Designing a minibinder against bacterial phosphoenolpyruvate--glycerone phosphotransferase

A methionine on a target helix, touched by several binder side chains at once, marks this site on bacterial phosphoenolpyruvate--glycerone phosphotransferase. All structures here, and every gain or loss in binding, come from computation and have not been checked by experiment.

Target sequence: MVGIVIVSHSRLAAEGIRELAAQMAGPDLRIIACGGMEDGSIGTDAVRIQNAMIEADSGDGVCAMVDLGSGIMSTETAMELLEFDDDHSDLRVMIADAPVLEGAVSAAVSASAGDPLEAVIAAAEEARGMKKLSD

Starting minibinder, 71 residues: SSVMARLRRRAREVGNRLKNPFVDMIERFVDEGTPDSRDRAIFGLYVLRMLAHEHPLLVEAIDAVIAELKQ

That methionine is target Met24, and it meets binder Phe22, Met25 and Phe29 from helix 2 and Phe43 from helix 3. The far end of helix 3 and the following loop lie against target residues Glu126 and Gly129 to Lys132. Each mutant carries one or two swaps in the binder and is compared with the running best, initially the starting design.

1. What does R40V/M50N do in helix 3? It is predicted to destabilize the complex greatly. Binder Arg40 originally hydrogen bonds to the backbone of target Ala22, Gln23 and Ala25, while binder Met50 lies along target Met130, Lys131 and Lys132. The mutant cannot be placed reliably, so its contacts are unknown. Valine has no side-chain hydrogen bond donor and asparagine offers little nonpolar surface, so either swap could be responsible.

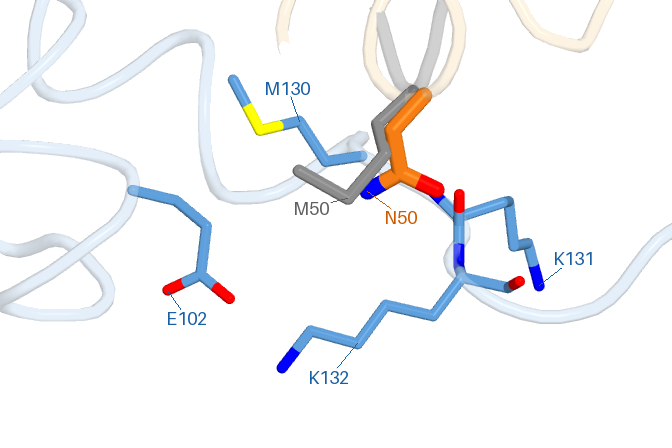
M50N, overlaid on the earlier design's pose, with the old side chain gray, the new one orange and target Glu102, Met130, Lys131 and Lys132 blue. Only one of the repeated predictions is pictured each time, with dashes for its possible hydrogen bonds; the text goes by what most predictions agree on, which may be fewer bonds.

2. How does M25W fare in helix 2? Severe destabilization is predicted. Binder Met25 rests against target Met24 and Ala25, whereas the tryptophan mutant has no dependable bound arrangement. A rigid double ring may not fit where a flexible chain does.

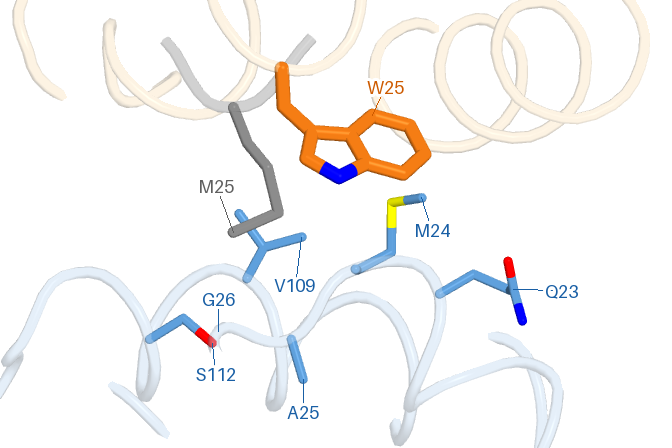
M25W beside target Gln23, Met24, Ala25 and Val109.

3. What follows from F43H/H53R? The pair is predicted to destabilize the complex sharply. Binder Phe43 sits among target Leu20, Gln23, Met24 and Val105, and binder His53, in the loop, hydrogen bonds to the backbone of target Gly129. The mutant's placement is uncertain. A polar histidine probably suits the largely nonpolar patch poorly, but its effect cannot be separated from the arginine's.

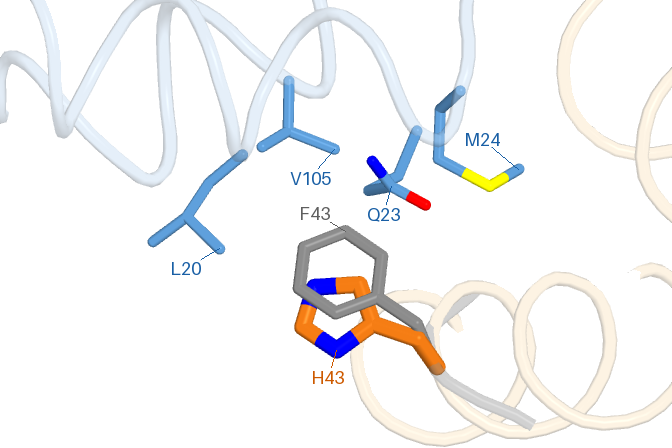
F43H, overlaid on the earlier design's pose, with target Leu20, Gln23, Met24 and Val105.

4. What happens with F29L/F43T? A large loss of complex stability is predicted. Binder Leu29 only grazes target Met24, where the phenylalanine packed, and Thr43 keeps no lasting contact with the patch its predecessor filled. Binder Arg40 also loses its bond to target Ala22. Lost nonpolar packing is the likely cause, although this mutant cannot apportion it.

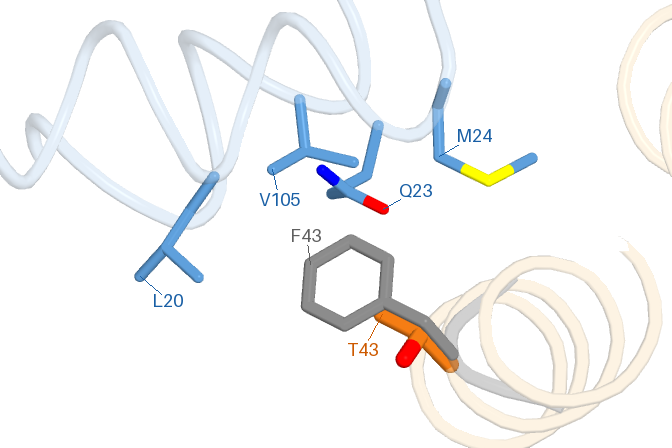
F43T facing target Leu20, Gln23, Met24 and Val105.

5. How does F22I affect the interface? This helix 2 swap is predicted to destabilize the complex. Isoleucine keeps the phenylalanine's contacts with target Met24 and Val109 but misses Ser106. Elsewhere, binder Pro21 gains target Val109 and binder Met25 leaves target Ala25. The shorter, branched chain seems to fill this space less well than a ring.

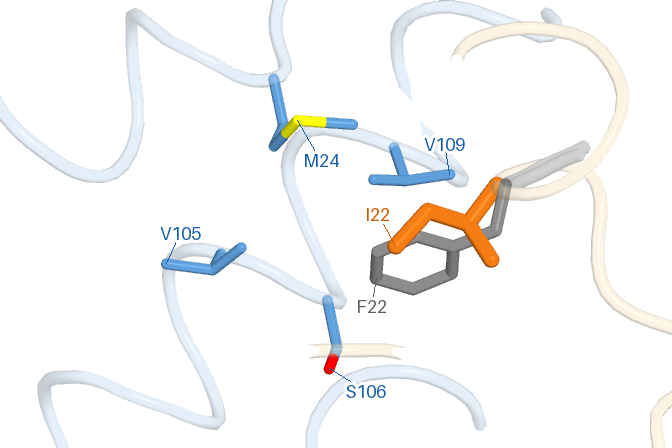
F22I among target Met24, Val105, Ser106 and Val109.

6. What comes of H53S in the loop after helix 3? It is predicted to destabilize the complex strongly. Serine loses the histidine's bond to target Gly129 and hardly reaches target Lys131. Binder Met50 also loses its packing and backbone hydrogen bond with that lysine, and binder Leu51 parts from target Glu126. The histidine apparently holds this whole edge in place.

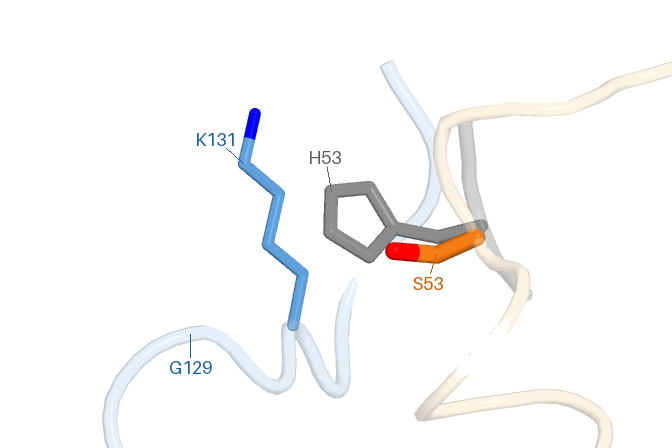
H53S near target Gly129 and Lys131.

7. What is the effect of K19Y/K70R, in helices 2 and 4? The pair is predicted to stabilize the complex, and both swaps enter the running best. Binder Lys19 only brushes target Glu126, and Tyr19 makes no persistent target contact. Neither does lysine or arginine at position 70. The contacts do not explain the gain, and neither swap can be credited alone.

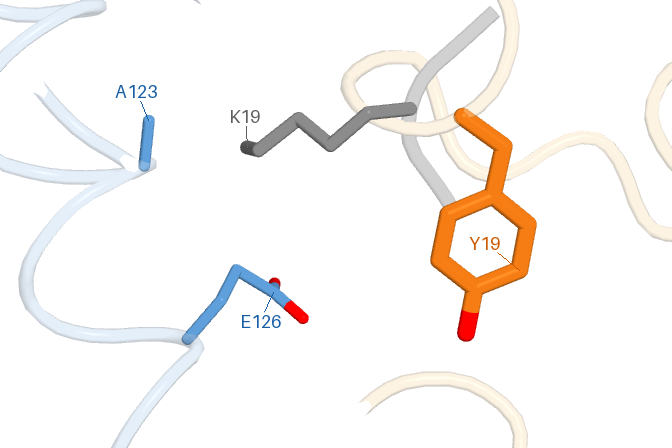
K19Y with target Ala123 and Glu126.

8. Where does R40H/F43M lead? The predicted complex is far less stable. Binder His40 merely skims target Gln23 and Met24, without the arginine's backbone bonds. Binder Met43 retains only target Met24 from the phenylalanine's patch, while binder Phe22 loses touch with that methionine. Shorter reach at 40 and thinner coverage at 43 may both contribute.

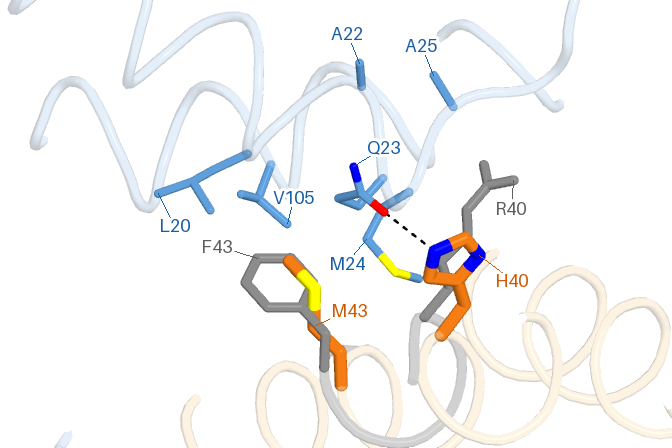
R40H/F43M against target Leu20, Ala22, Gln23, Met24, Ala25 and Val105.

9. What does L51V do near the end of helix 3? Destabilization of the complex is predicted. Binder Leu51 touches target Glu126 and Met130, but valine reaches only Met130. Both side chains are nonpolar, so the difference probably lies in length, or in valine's lower preference for helices.

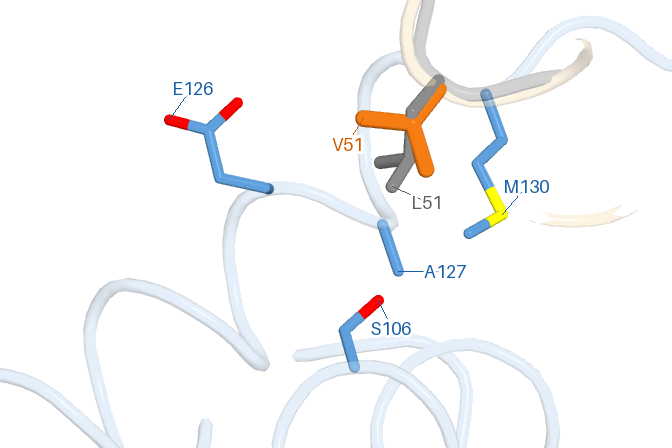
L51V beside target Ser106, Glu126, Ala127 and Met130.

10. How does the charge reversal R17E play out in helix 2? Predicted stability is about the same, and the running best keeps arginine. Binder Arg17 forms a salt bridge with target Asp115, whereas glutamate finds no regular partner. This bridge seems to add little, perhaps because water competes well for both charges.

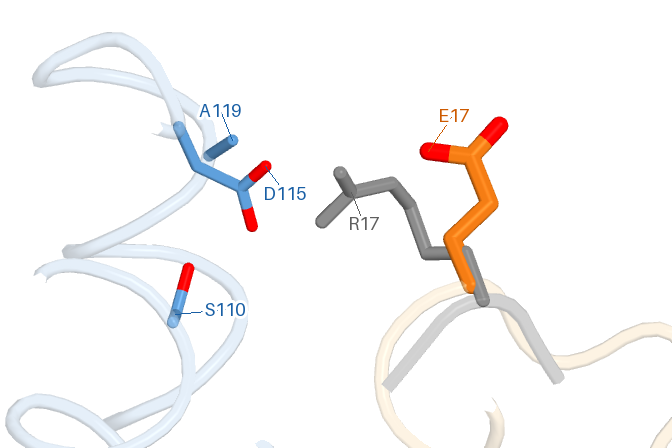
R17E near target Ser110, Asp115 and Ala119.

11. What about P21R, also in helix 2? It is predicted to stabilize the complex and joins the running best. Arginine preserves the proline's packing against target Ala113 and adds a salt bridge to target Asp115. Binder Leu18 and Met25 also gain contact with target Val109. The benefit plausibly comes from a chain whose nonpolar stem packs while its charged tip reaches the acid.

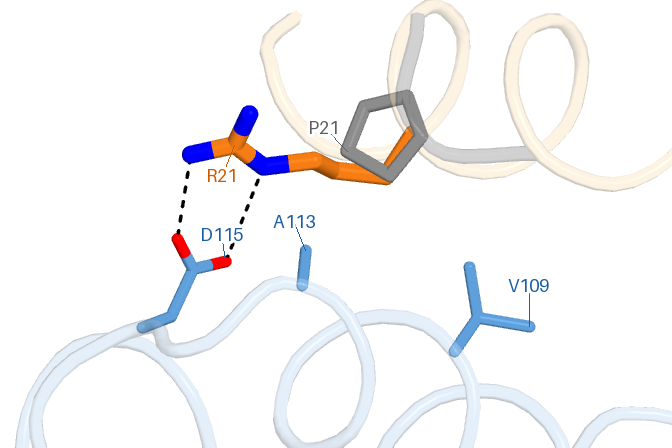
P21R with target Val109, Ala113 and Asp115.

12. What does F22Y change? The complex is predicted to be about as stable as before, so the swap is not kept. Tyrosine retains the ring's contacts with target Met24, Ser106 and Val109, adds Val105, and hydrogen bonds to the side chain and backbone of Ser106. Binder Leu18 loses target Val109. The new bonds may only repay the cost of taking a hydroxyl out of water.

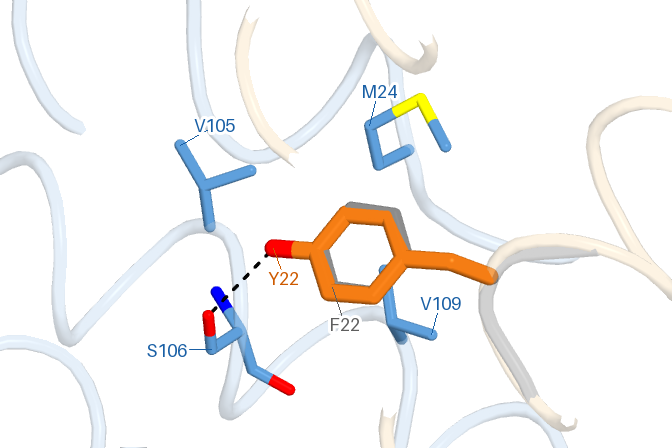
F22Y among target Met24, Val105, Ser106 and Val109.

13. How does F22V/R40T compare? This mutant is predicted to destabilize the complex heavily. Binder Val22 keeps target Val109 but gives up Met24 and Ser106. Binder Thr40 makes none of the arginine's backbone bonds, and binder Phe43 slips off target Val105. Both new side chains are probably too short, though their shares are unknown.

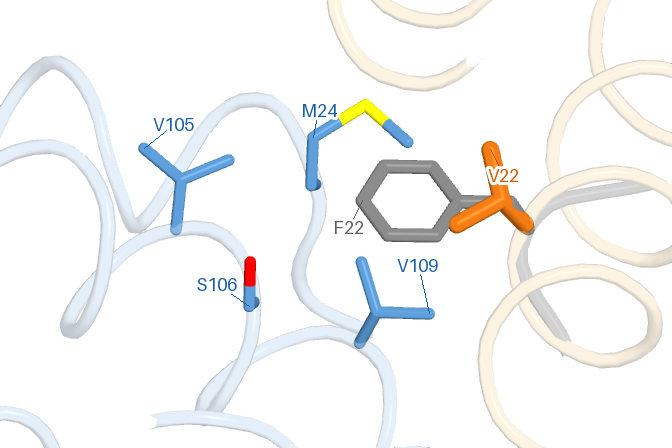
F22V facing target Met24, Val105, Ser106 and Val109.

14. What results from M50W/L51V? Predicted stability falls steeply. Binder Trp50 touches target Glu102, Met130 and Lys132, but lacks the methionine's packing and backbone bond with Lys131. Binder Val51 makes only glancing contacts, and binder His53 and Arg40 lose their bonds to target Gly129 and Ala22, respectively. Since L51V alone costs less on an earlier running best, the tryptophan likely adds harm by prying this edge apart.

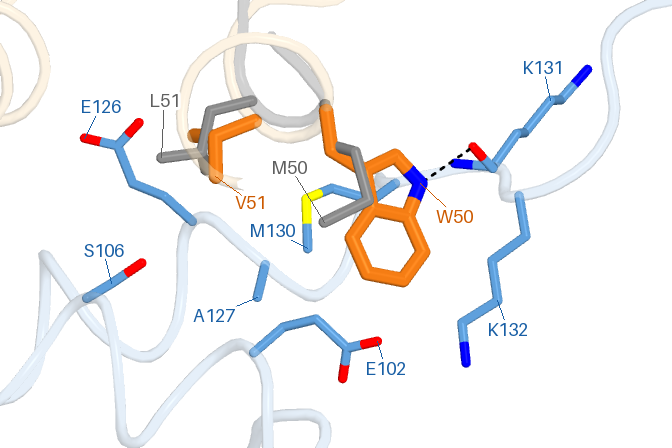
M50W/L51V alongside target Glu102, Glu126, Met130, Lys131 and Lys132.

15. What does G44W do in helix 3? It is predicted to destabilize the complex greatly. Binder Gly44 scarcely meets target Met24, while tryptophan lies against target Leu20, Gln23, Met24 and Val105. Meanwhile, binder Phe22, Met25 and Arg40 lose their links to target Ser106, Val109 and Ala22, respectively. Binder Phe43 already covers the patch that tryptophan reaches, so crowding is a reasonable explanation.

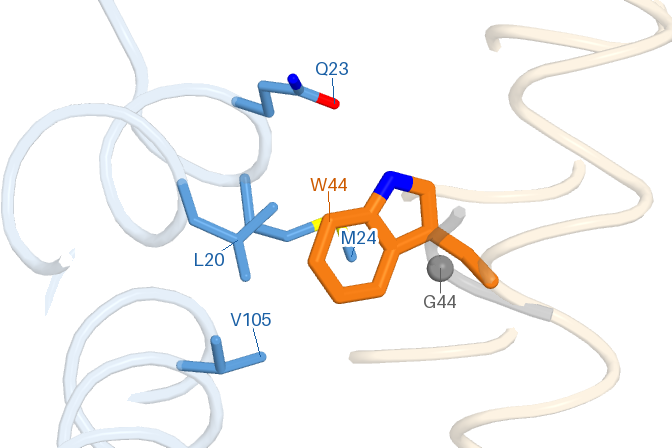
G44W with target Leu20, Gln23, Met24 and Val105.

16. How does F29V turn out? No appreciable change in stability is predicted, and the running best retains phenylalanine. Valine trades the ring's packing on target Met24 for faint contact with Gln23 and Met24. Binder Phe22 shifts from target Met24 to Val105, and binder Leu18 and Met25 leave target Val109. The ring at 29 appears dispensable, which points to F43T as the likelier problem in mutant 4.

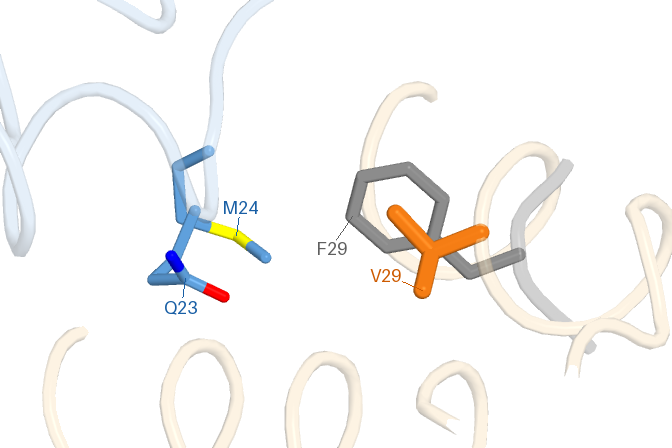
F29V next to target Gln23 and Met24.

17. What is the outcome of R40W? A large destabilization is predicted. Tryptophan packs against target Leu20 and Gln23 and hydrogen bonds to Gln23, but the arginine's bonds to the target backbone disappear. Binder Phe43 loses target Gln23, and binder Leu18 and Met25 lose target Val109. This lone swap suggests that added packing cannot replace arginine's spread of donors, which suits the carbonyls exposed at a helix end.

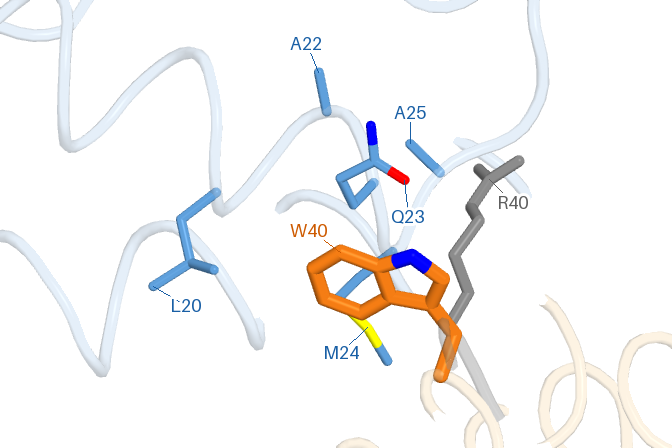
R40W beside target Leu20, Ala22, Gln23, Met24 and Ala25.

18. What does N16K/F22Y bring? Predicted stability stays roughly level, and neither swap is carried forward. In a binder loop, Lys16 turns the asparagine's hydrogen bond with target Glu126 into a salt bridge. Binder Tyr22 again bonds to target Ser106, and binder Leu18 again loses target Val109. With F22Y neutral alone, N16K probably matters little too.

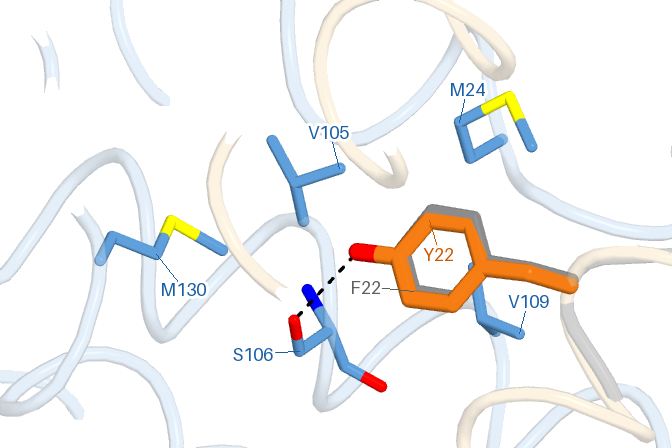
F22Y with target Met24, Val105, Ser106, Val109 and Met130.

The best design overall is mutant 11, which carries K19Y/P21R/K70R. Its interface is modelled with confidence, and its complex is predicted to be far more stable than the starting one.

Final sequence: SSVMARLRRRAREVGNRLYNRFVDMIERFVDEGTPDSRDRAIFGLYVLRMLAHEHPLLVEAIDAVIAELRQ

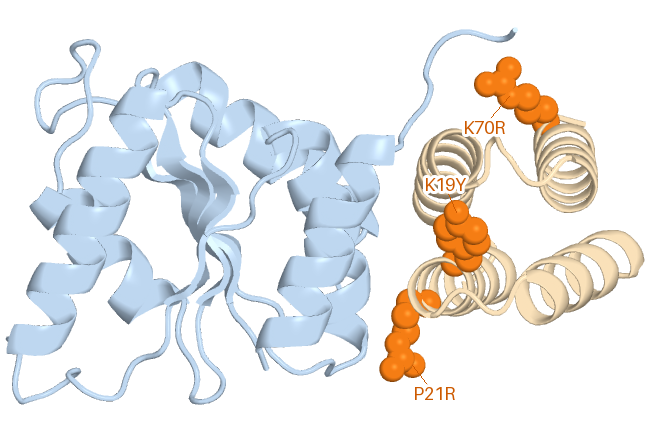
The whole final complex, with the target pale blue, the binder pale orange and the side chains that differ from the start as orange spheres.

Around target Met24, the predictions favor a binder with arginine at 40 to bond to the target backbone, phenylalanine at 43 to cover the nonpolar patch, phenylalanine or tyrosine at 22, and a flexible methionine at 25. Along target Glu126 to Lys132, they favor binder Leu51 and His53, and probably Met50, which is only ever swapped in pairs. Arginine at binder position 21, within reach of target Asp115, improves predicted binding, as does K19Y/K70R for reasons the contacts leave open. Binder positions 16, 17 and 29 tolerate the swaps N16K, R17E and F29V.

The predictions disfavor shorter side chains at binder positions 22, 40, 43, 51 and 53, and tryptophan at 25, 40, 44 and probably 50. Above all, they favor keeping the hydrogen bonds to the target backbone and the close packing beside them, over adding bulk that makes new contacts at their expense.